Mutating a nanobody against the toxin RelE

The target is the addiction module toxin RelE from Gammaproteobacteria: MANITQILQTPTFKKAVKKLHKNQKTDLDNAIKELMKEPLLGEQKKGDLSFLRVHKFKMVKQLTLLGYSYEDGTVTLELMALGSHENFYRDVKNIF

The starting nanobody, numbered sequentially like the target, is: EVQLVESGGGVVQPGGSLRLSCAASGFTFSNYFMYWYRQAAGIERELIASIGIFGGIYYVDSVKGRFTISRDNSENTMYLQMNSLRAEDTGLYYCAKDRNAALVGGGPPPPSDLVWGQGTLVTVSS

The two are predicted to dock like this:
């Protein structure tokens, strides 16, 4: 079992969360619970984005991408970005 | 060591209000889902409310609209504001935390997967 004891958030992620409604926050909380249990669940990206893993989940029936970083064998999960599939990778590349 | 200490229980008349607190220590409070359960005499503990890391909230139907769960991560404390109390709300109220950081599946975790406080007694009677 993974032993995540620290969750960090980038400013980008914090801004995205502040805009969420109550039912969206519930779906986000459930997605984070999954990642804390299986932090390698998200697809590790390639090239310039190799620091990034992406987990896809439904937020109020909308496909949503959660960008995070995690190094196997560690205790820290860093939440980096949250967004819809259409613009997610362009936005991440512009920020990180 | 993980410790969860409930307070704020007492005797109150029907229609009255109480505010419960759960003081947490021994873990990074802000990283865990937190839960309120209650137990009436002769009944298994039942989940009544939960609050997630980012503030996702759940209430069982019998308390919805009357109870409000909240958390203050800077004080490592979870709260339950109980209004319009009824005789059926009488019982021992527990706060709880996931025993492990993450478990499979949605919904409330099984009681065996939780770390429990000692409980605080709420009695609603005239």
């Amino acid at each position: 079992m993974a032993n995540i004891t620290q969750i960090l958030q980038t400013p980008t992620f914090k801004k995205a969360v502040k805009k969420l409604h109550k039912n969206q926050k519930t779906d986000l909380d459930n997605a984070i619970k999954e990642l804390m249990k299986e932090p390698l669940l998200g697809e590790q990206k390639k090239g310039d984005l190799s620091f990034l893993r992406v987990h896809k989940f439904k937020m109020v029936k909308q496909l949503t991408l959660l960008g995070y970083s995690y190094e196997d064998g560690t205790v820290t999960l860093e939440l980096m970005a949250l967004g819809s599939h259409e613009n997610f990778y362009r936005d991440v590349k512009n920020i990180f | 060591e993980v410790q969860l200490v409930e307070s704020g229980g007492g005797v109150v008349q029907p229609g009255g209000s109480l505010r419960l607190s759960c003081a947490a220590s021994g873990f990074t409070f802000s990283n865990y889902f937190m839960y309120w359960y209650r137990q009436a005499a002769g009944i298994e503990r039942e989940l009544i409310a939960s609050i997630g890391i980012f503030g996702g909230i759940y209430y069982v139907d019998s308390v919805k609209g009357r109870f409000t769960i909240s958390r203050d991560n800077s004080e490592n404390t979870m709260y339950l504001q109980m209004n319009s109390l009824r005789a059926e709300d009488t019982g021992l109220y527990y706060c709880a935390k996931d025993r492990n950081a993450a478990l499979v599946g949605g919904g409330p975790p099984p009681p065996s997967d939780l770390v429990w406080g000692q409980g605080t007694l709420v009695t609603v009677s005239s």

All structures and changes in binding described here are predictions, not measurements.

What happens if the starting nanobody, our first template, takes F33D and Y35N? In CDR1, Phe33 rests against the target's Asp29 and Lys33, and Tyr35 hydrogen-bonds to that lysine.

Result: The mutant ranks worse, and the template stays. No reliable binding mode emerges, perhaps because both rings are lost and a negative charge arrives near target Asp29.

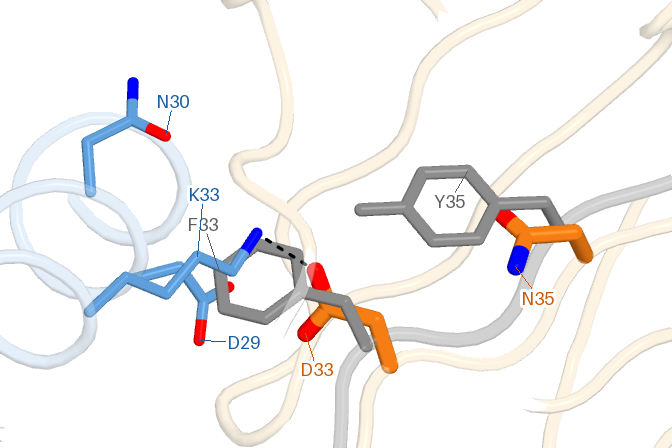
F33D and Y35N, with old side chains gray, new ones orange, and target Asp29, Asn30 and Lys33 blue. Here and below, any dashes link polar atoms that lie close in one sampled model; the text follows the consensus of the predictions, so the two can differ.

How do G52N and G56R fare in CDR2? Gly52 only grazes target Asp29, while Gly56 hydrogen-bonds to it through the backbone.

Result: The pair is predicted to diminish binding. The nanobody's placement becomes uncertain; added side chains may crowd this loop.

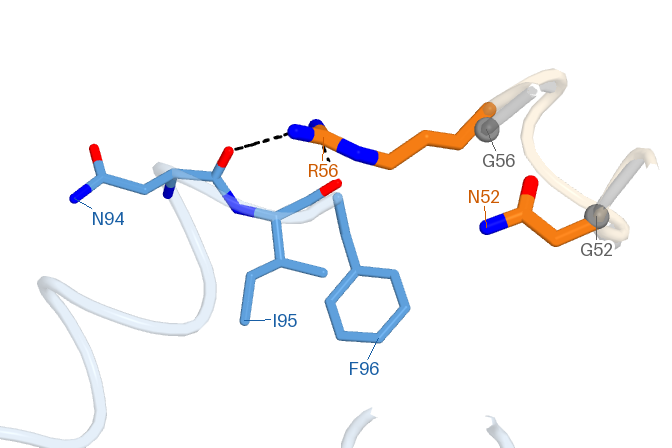
G52N and G56R near target Asn94, Ile95 and Phe96, with the old binder overlaid on the new pose.

What about G52L alone, at the glycine that grazes target Asp29?

Result: It is expected to hurt. There is no dependable pose to inspect, but leucine may simply lack room.

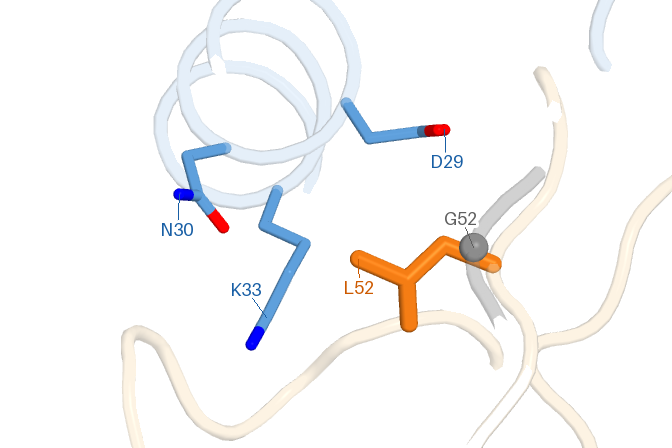
G52L with target Asp29, Asn30 and Lys33.

What do A101L and G105A do in CDR3? Ala101 brushes target Ile4 and Met36, and Gly105 has no consistent contact.

Result: They are predicted to stabilize the complex, and this mutant becomes the template. Leu101 lies against target Ile4, Thr5 and Met36, and Ala105 meets target Lys33, although the nanobody's Asn31 loses its hydrogen bond to the backbone of target Thr5. Added nonpolar packing probably outweighs that loss, though neither mutation can be credited separately.

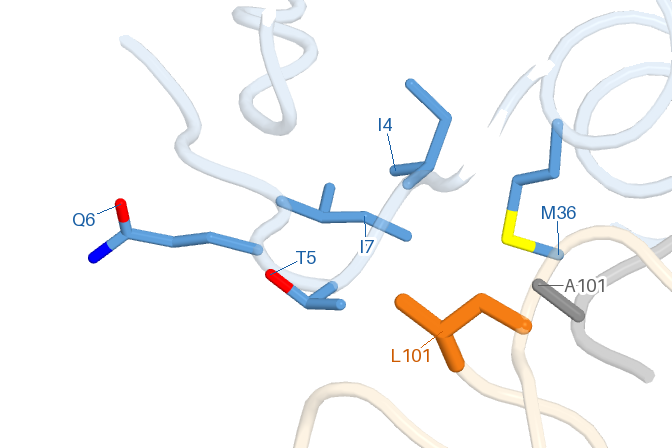
A101L with target Ile4, Thr5, Ile7 and Met36.

How does this template respond to F54L and I57T? Phe54 sits among target Gln9, Phe13, Val17, Leu28, Asp29, Ile32 and Leu79, while Ile57 scarcely reaches target Thr26.

Result: The mutant ranks better and takes over as template. Leu54 gives up target Gln9 and Leu79 but keeps the rest, including a backbone hydrogen bond to Asp29. Thr57 makes a backbone hydrogen bond to target Thr26, and the nanobody's Ile53 trades target Met36 for Ile7 and Ile32. The loop may now seat more comfortably.

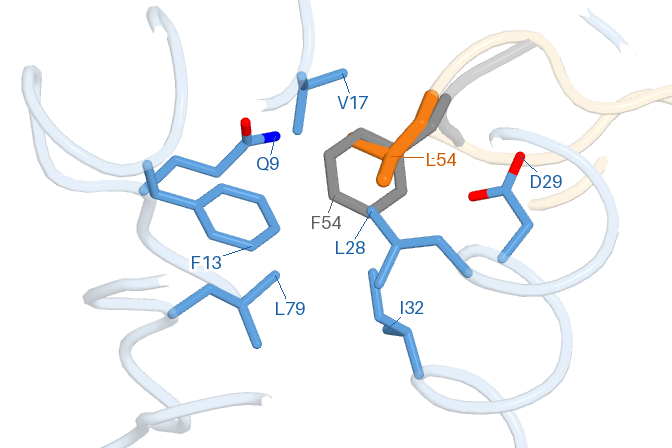
F54L amid target Phe13, Val17, Leu28 and Ile32.

What follows from V104A? In the current template, Val104 leans on target Lys33.

Result: The mutation is predicted to boost binding and joins the template. Ala104 touches the same lysine, so the contacts do not explain the gain.

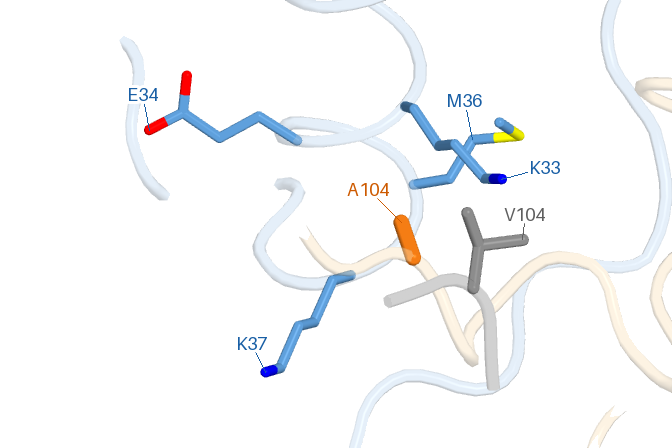
V104A with target Lys33, Glu34, Met36 and Lys37.

What if I53Y is combined with D98Q? Ile53 contacts target Ile7 and Ile32, its backbone bonding to Asp29, and Asp98 forms a salt bridge with target Lys33.

Result: The pair is predicted to be very harmful and is dropped. Tyr53 keeps those contacts and adds packing against target Asp29 and Lys33, but Gln98 hardly reaches the lysine. The nanobody's Asn31 regains its bond to target Thr5, while Leu101 loses a contact with target Ile7. The broken salt bridge is a plausible cause, as is tyrosine's bulk.

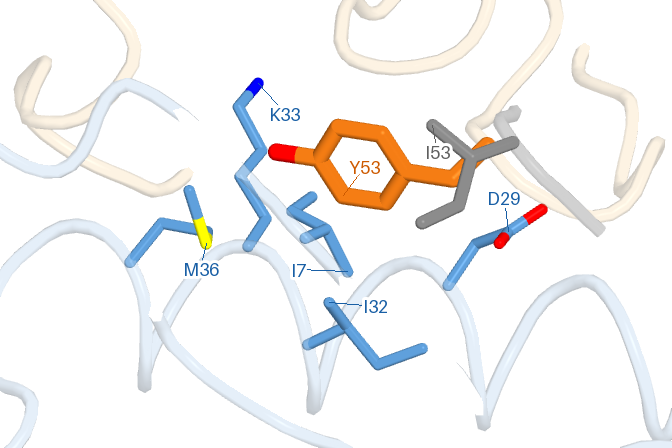
I53Y with target Ile7, Asp29, Ile32 and Lys33.

How do F33I and Y35T compare with the template? Phe33 now covers target Asp29, Lys33 and Met36, and Tyr35 hydrogen-bonds to the lysine.

Result: The mutant ranks far worse, with no trustworthy pose. Short, branched side chains probably cannot match the reach of the rings.

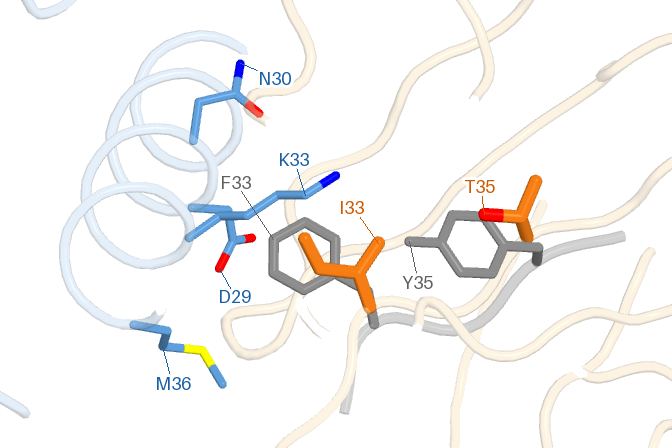
F33I and Y35T with target Asp29, Asn30, Lys33 and Met36.

What comes of G56Y with L101A? The backbone of Gly56 bonds to target Asp29, and Leu101 spans target Ile4, Thr5, Ile7 and Met36.

Result: These mutations are predicted to destabilize the complex greatly, leaving its geometry unresolved. Alanine offers less hydrophobic surface, and tyrosine may distort CDR2.

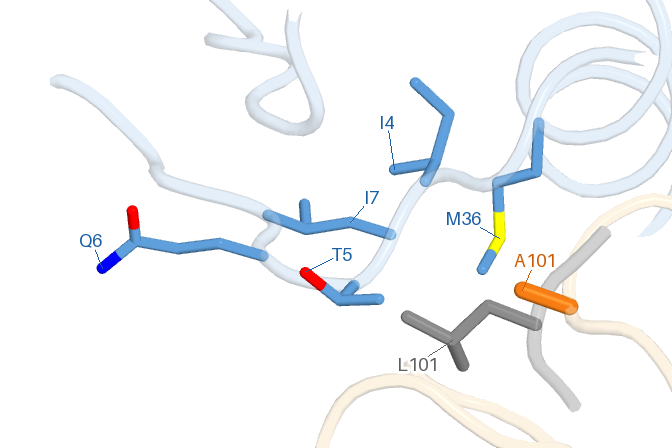
L101A with target Ile4, Thr5, Ile7 and Met36.

Where does a mutant with N31F and G56E land? Asn31 touches target Ile7, and Gly56 makes its backbone bond to target Asp29.

Result: It ranks far worse and cannot be placed reliably. Glutamate could be repelled by target Asp29, but the phenylalanine's share is unknown.

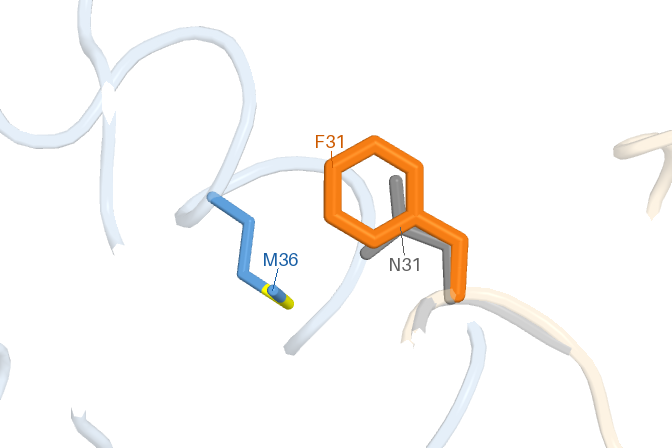
N31F near target Met36, with the old binder overlaid on the new pose.

What about F33E and A104E? Both template residues contact target Lys33, and Phe33 also meets target Asp29 and Met36.

Result: The pair is expected to hurt badly, and no convincing pose appears. Acids might seem to suit a lysine, but they probably replace nonpolar packing poorly, especially with target Asp29 nearby.

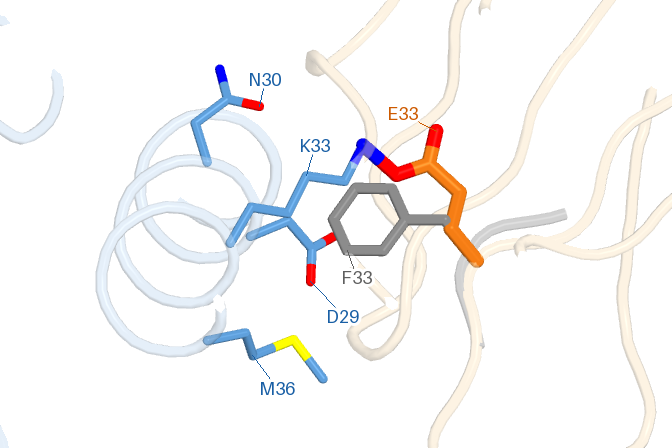
F33E with target Asp29, Asn30, Lys33 and Met36.

How do N31H and L54T perform? Asn31 rests on target Ile7, and Leu54 nestles among target Phe13, Val17, Leu28, Asp29 and Ile32.

Result: Together they are predicted to diminish binding. His31 adds contact with target Gln6 and a hydrogen bond to the backbone of Ile7. Thr54 gains a hydrogen bond to target Asp29 but loses Phe13 and Ile32. The new polar bonds seemingly fail to repay the lost hydrophobic packing.

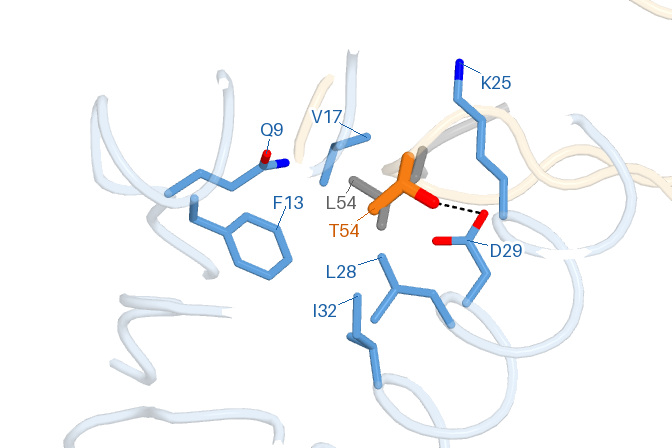
L54T amid target Phe13, Val17, Leu28, Asp29 and Ile32.

What is the effect of G56I and L101D? Gly56 bonds to target Asp29, while Leu101 covers target Ile4, Thr5, Ile7 and Met36.

Result: The combination is predicted to be very harmful, with no clear binding mode. Burying a charge on a greasy patch is usually costly, and isoleucine may strain a turn suited to glycine.

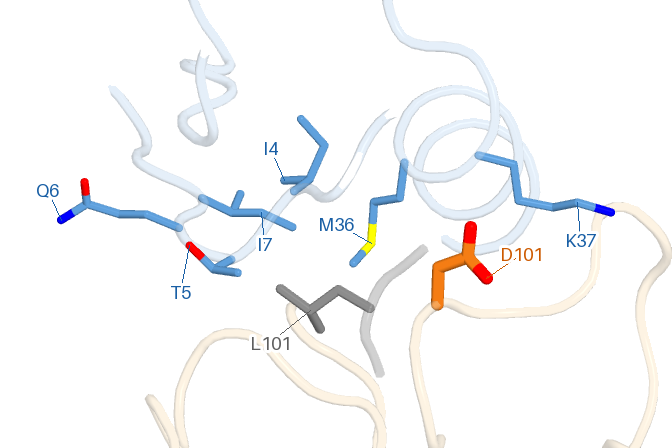
L101D with target Ile4, Thr5, Ile7 and Met36.

What does G52P do, given that Gly52 only skims target Asp29?

Result: This mutant ranks far worse, and its pose is uncertain. Proline adds bulk and restricts the backbone, either of which could disturb CDR2.

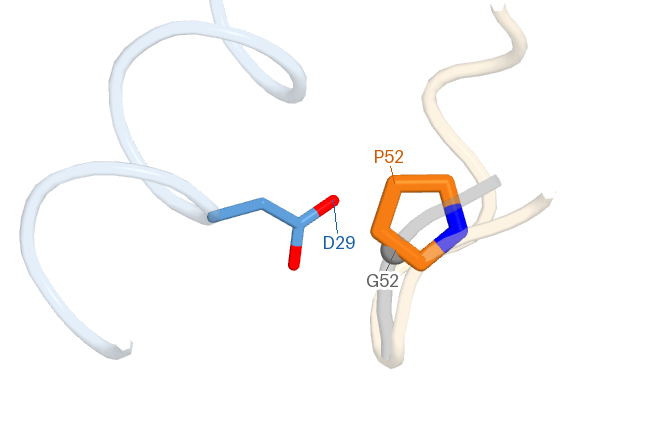
G52P beside target Asp29.

And G52Y, which puts an aromatic ring at that same glycine beside target Asp29?

Result: It is predicted to destabilize the complex severely, again without a credible pose. Since every replacement tried here fares poorly, the position probably needs glycine's small size or flexibility.

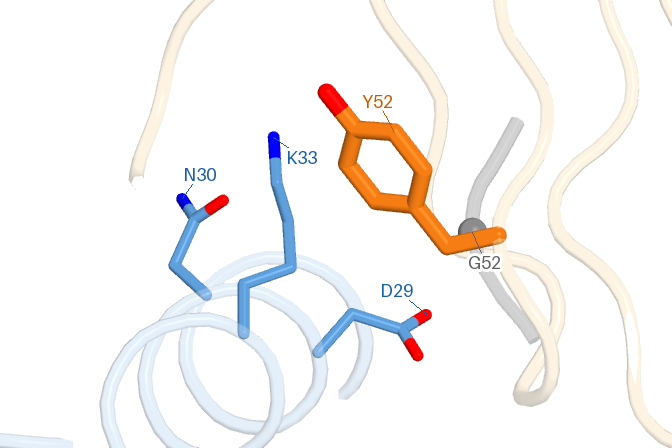
G52Y with target Asp29, Asn30 and Lys33.

What happens with L54K and A104Y? Leu54 occupies the patch around target Phe13, Val17, Leu28 and Ile32, and Ala104 touches target Lys33.

Result: The pair is expected to hurt greatly, and the new contacts cannot be trusted. Lysine's charge likely suits the hydrophobic patch poorly, and tyrosine may crowd CDR3.

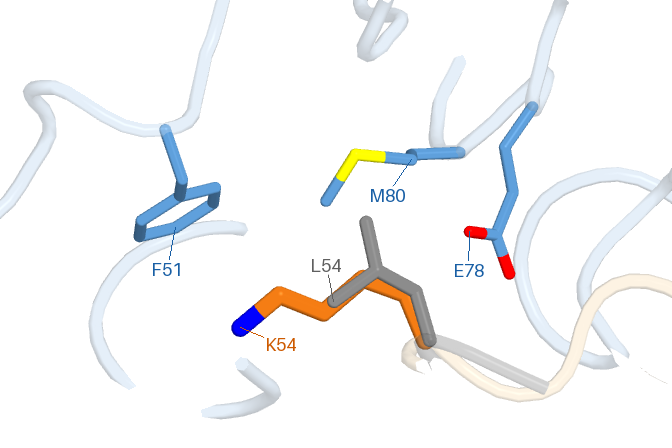
L54K near target Phe51, Glu78 and Met80, with the old binder overlaid on the new pose.

How does F33W fare alongside L101G? Phe33 contacts target Asp29, Lys33 and Met36, and Leu101 contacts target Ile4, Thr5, Ile7 and Met36.

Result: The mutant ranks far worse. Trp33 keeps the old contacts and adds target Ile32, but Gly101 makes no lasting contact. Losing the leucine is the likelier cause, though tryptophan is not tested alone.

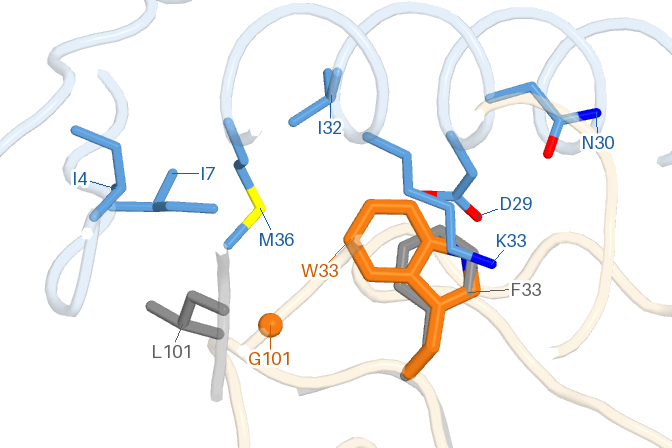
F33W and L101G with target Ile4, Ile7, Asp29, Ile32, Lys33 and Met36.

What if L54F alone restores the starting residue? Leu54 touches target Phe13, Val17, Leu28, Asp29 and Ile32.

Result: The reversal is predicted to diminish binding sharply, so leucine stays. Phe54 reaches target Gln9 and Leu79 again, but the nanobody's Ile53 loses target Ile7 and Ile32, and its Leu101 loses target Ile7. The larger ring seems to gain contacts at the expense of packing elsewhere.

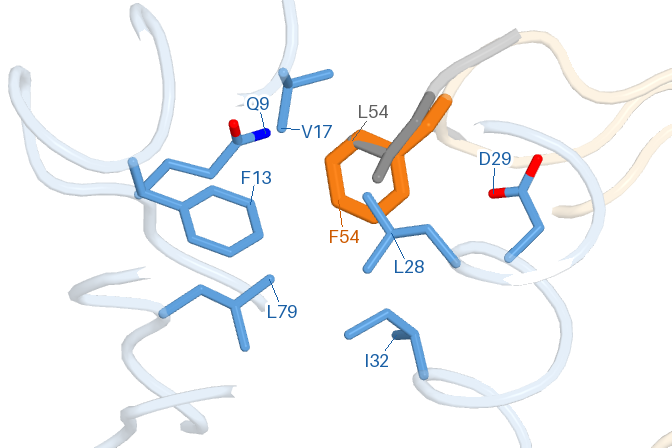
L54F amid target Gln9, Phe13, Val17, Leu28, Ile32 and Leu79.

The best design carries F54L, I57T, A101L, V104A and G105A, and ranks far better than the start, with a confidently predicted interface: EVQLVESGGGVVQPGGSLRLSCAASGFTFSNYFMYWYRQAAGIERELIASIGILGGTYYVDSVKGRFTISRDNSENTMYLQMNSLRAEDTGLYYCAKDRNLALAAGGPPPPSDLVWGQGTLVTVSS

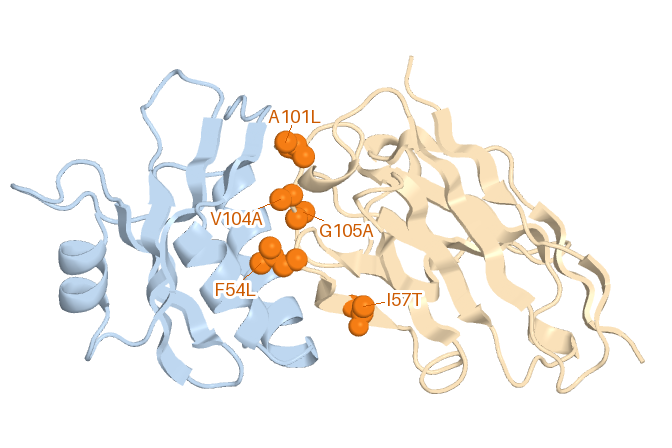
The final complex, with the target pale blue, the binder pale orange and side chains that differ from the start as orange spheres.

Against this target, the predictions favor hydrophobic side chains of fitting size: Leu54 among target Phe13, Val17, Leu28 and Ile32, Ile53 against target Ile7 and Ile32, and Leu101 across target Ile4, Ile7 and Met36. Charged residues on a target helix supply the polar anchors. Target Asp29 takes backbone hydrogen bonds from nanobody residues 53 to 56, with Thr57 bonding to nearby target Thr26. Target Lys33 is met by the nanobody's aromatic Phe33 and Tyr35, acidic Asp98 and small Ala104.

The predictions disfavor replacing the nanobody's Gly52 or putting phenylalanine at 54. On the less direct evidence of paired mutations, they also favor keeping Gly56, the CDR1 rings and the salt bridge, and avoiding charged or much smaller side chains at 54 and 101.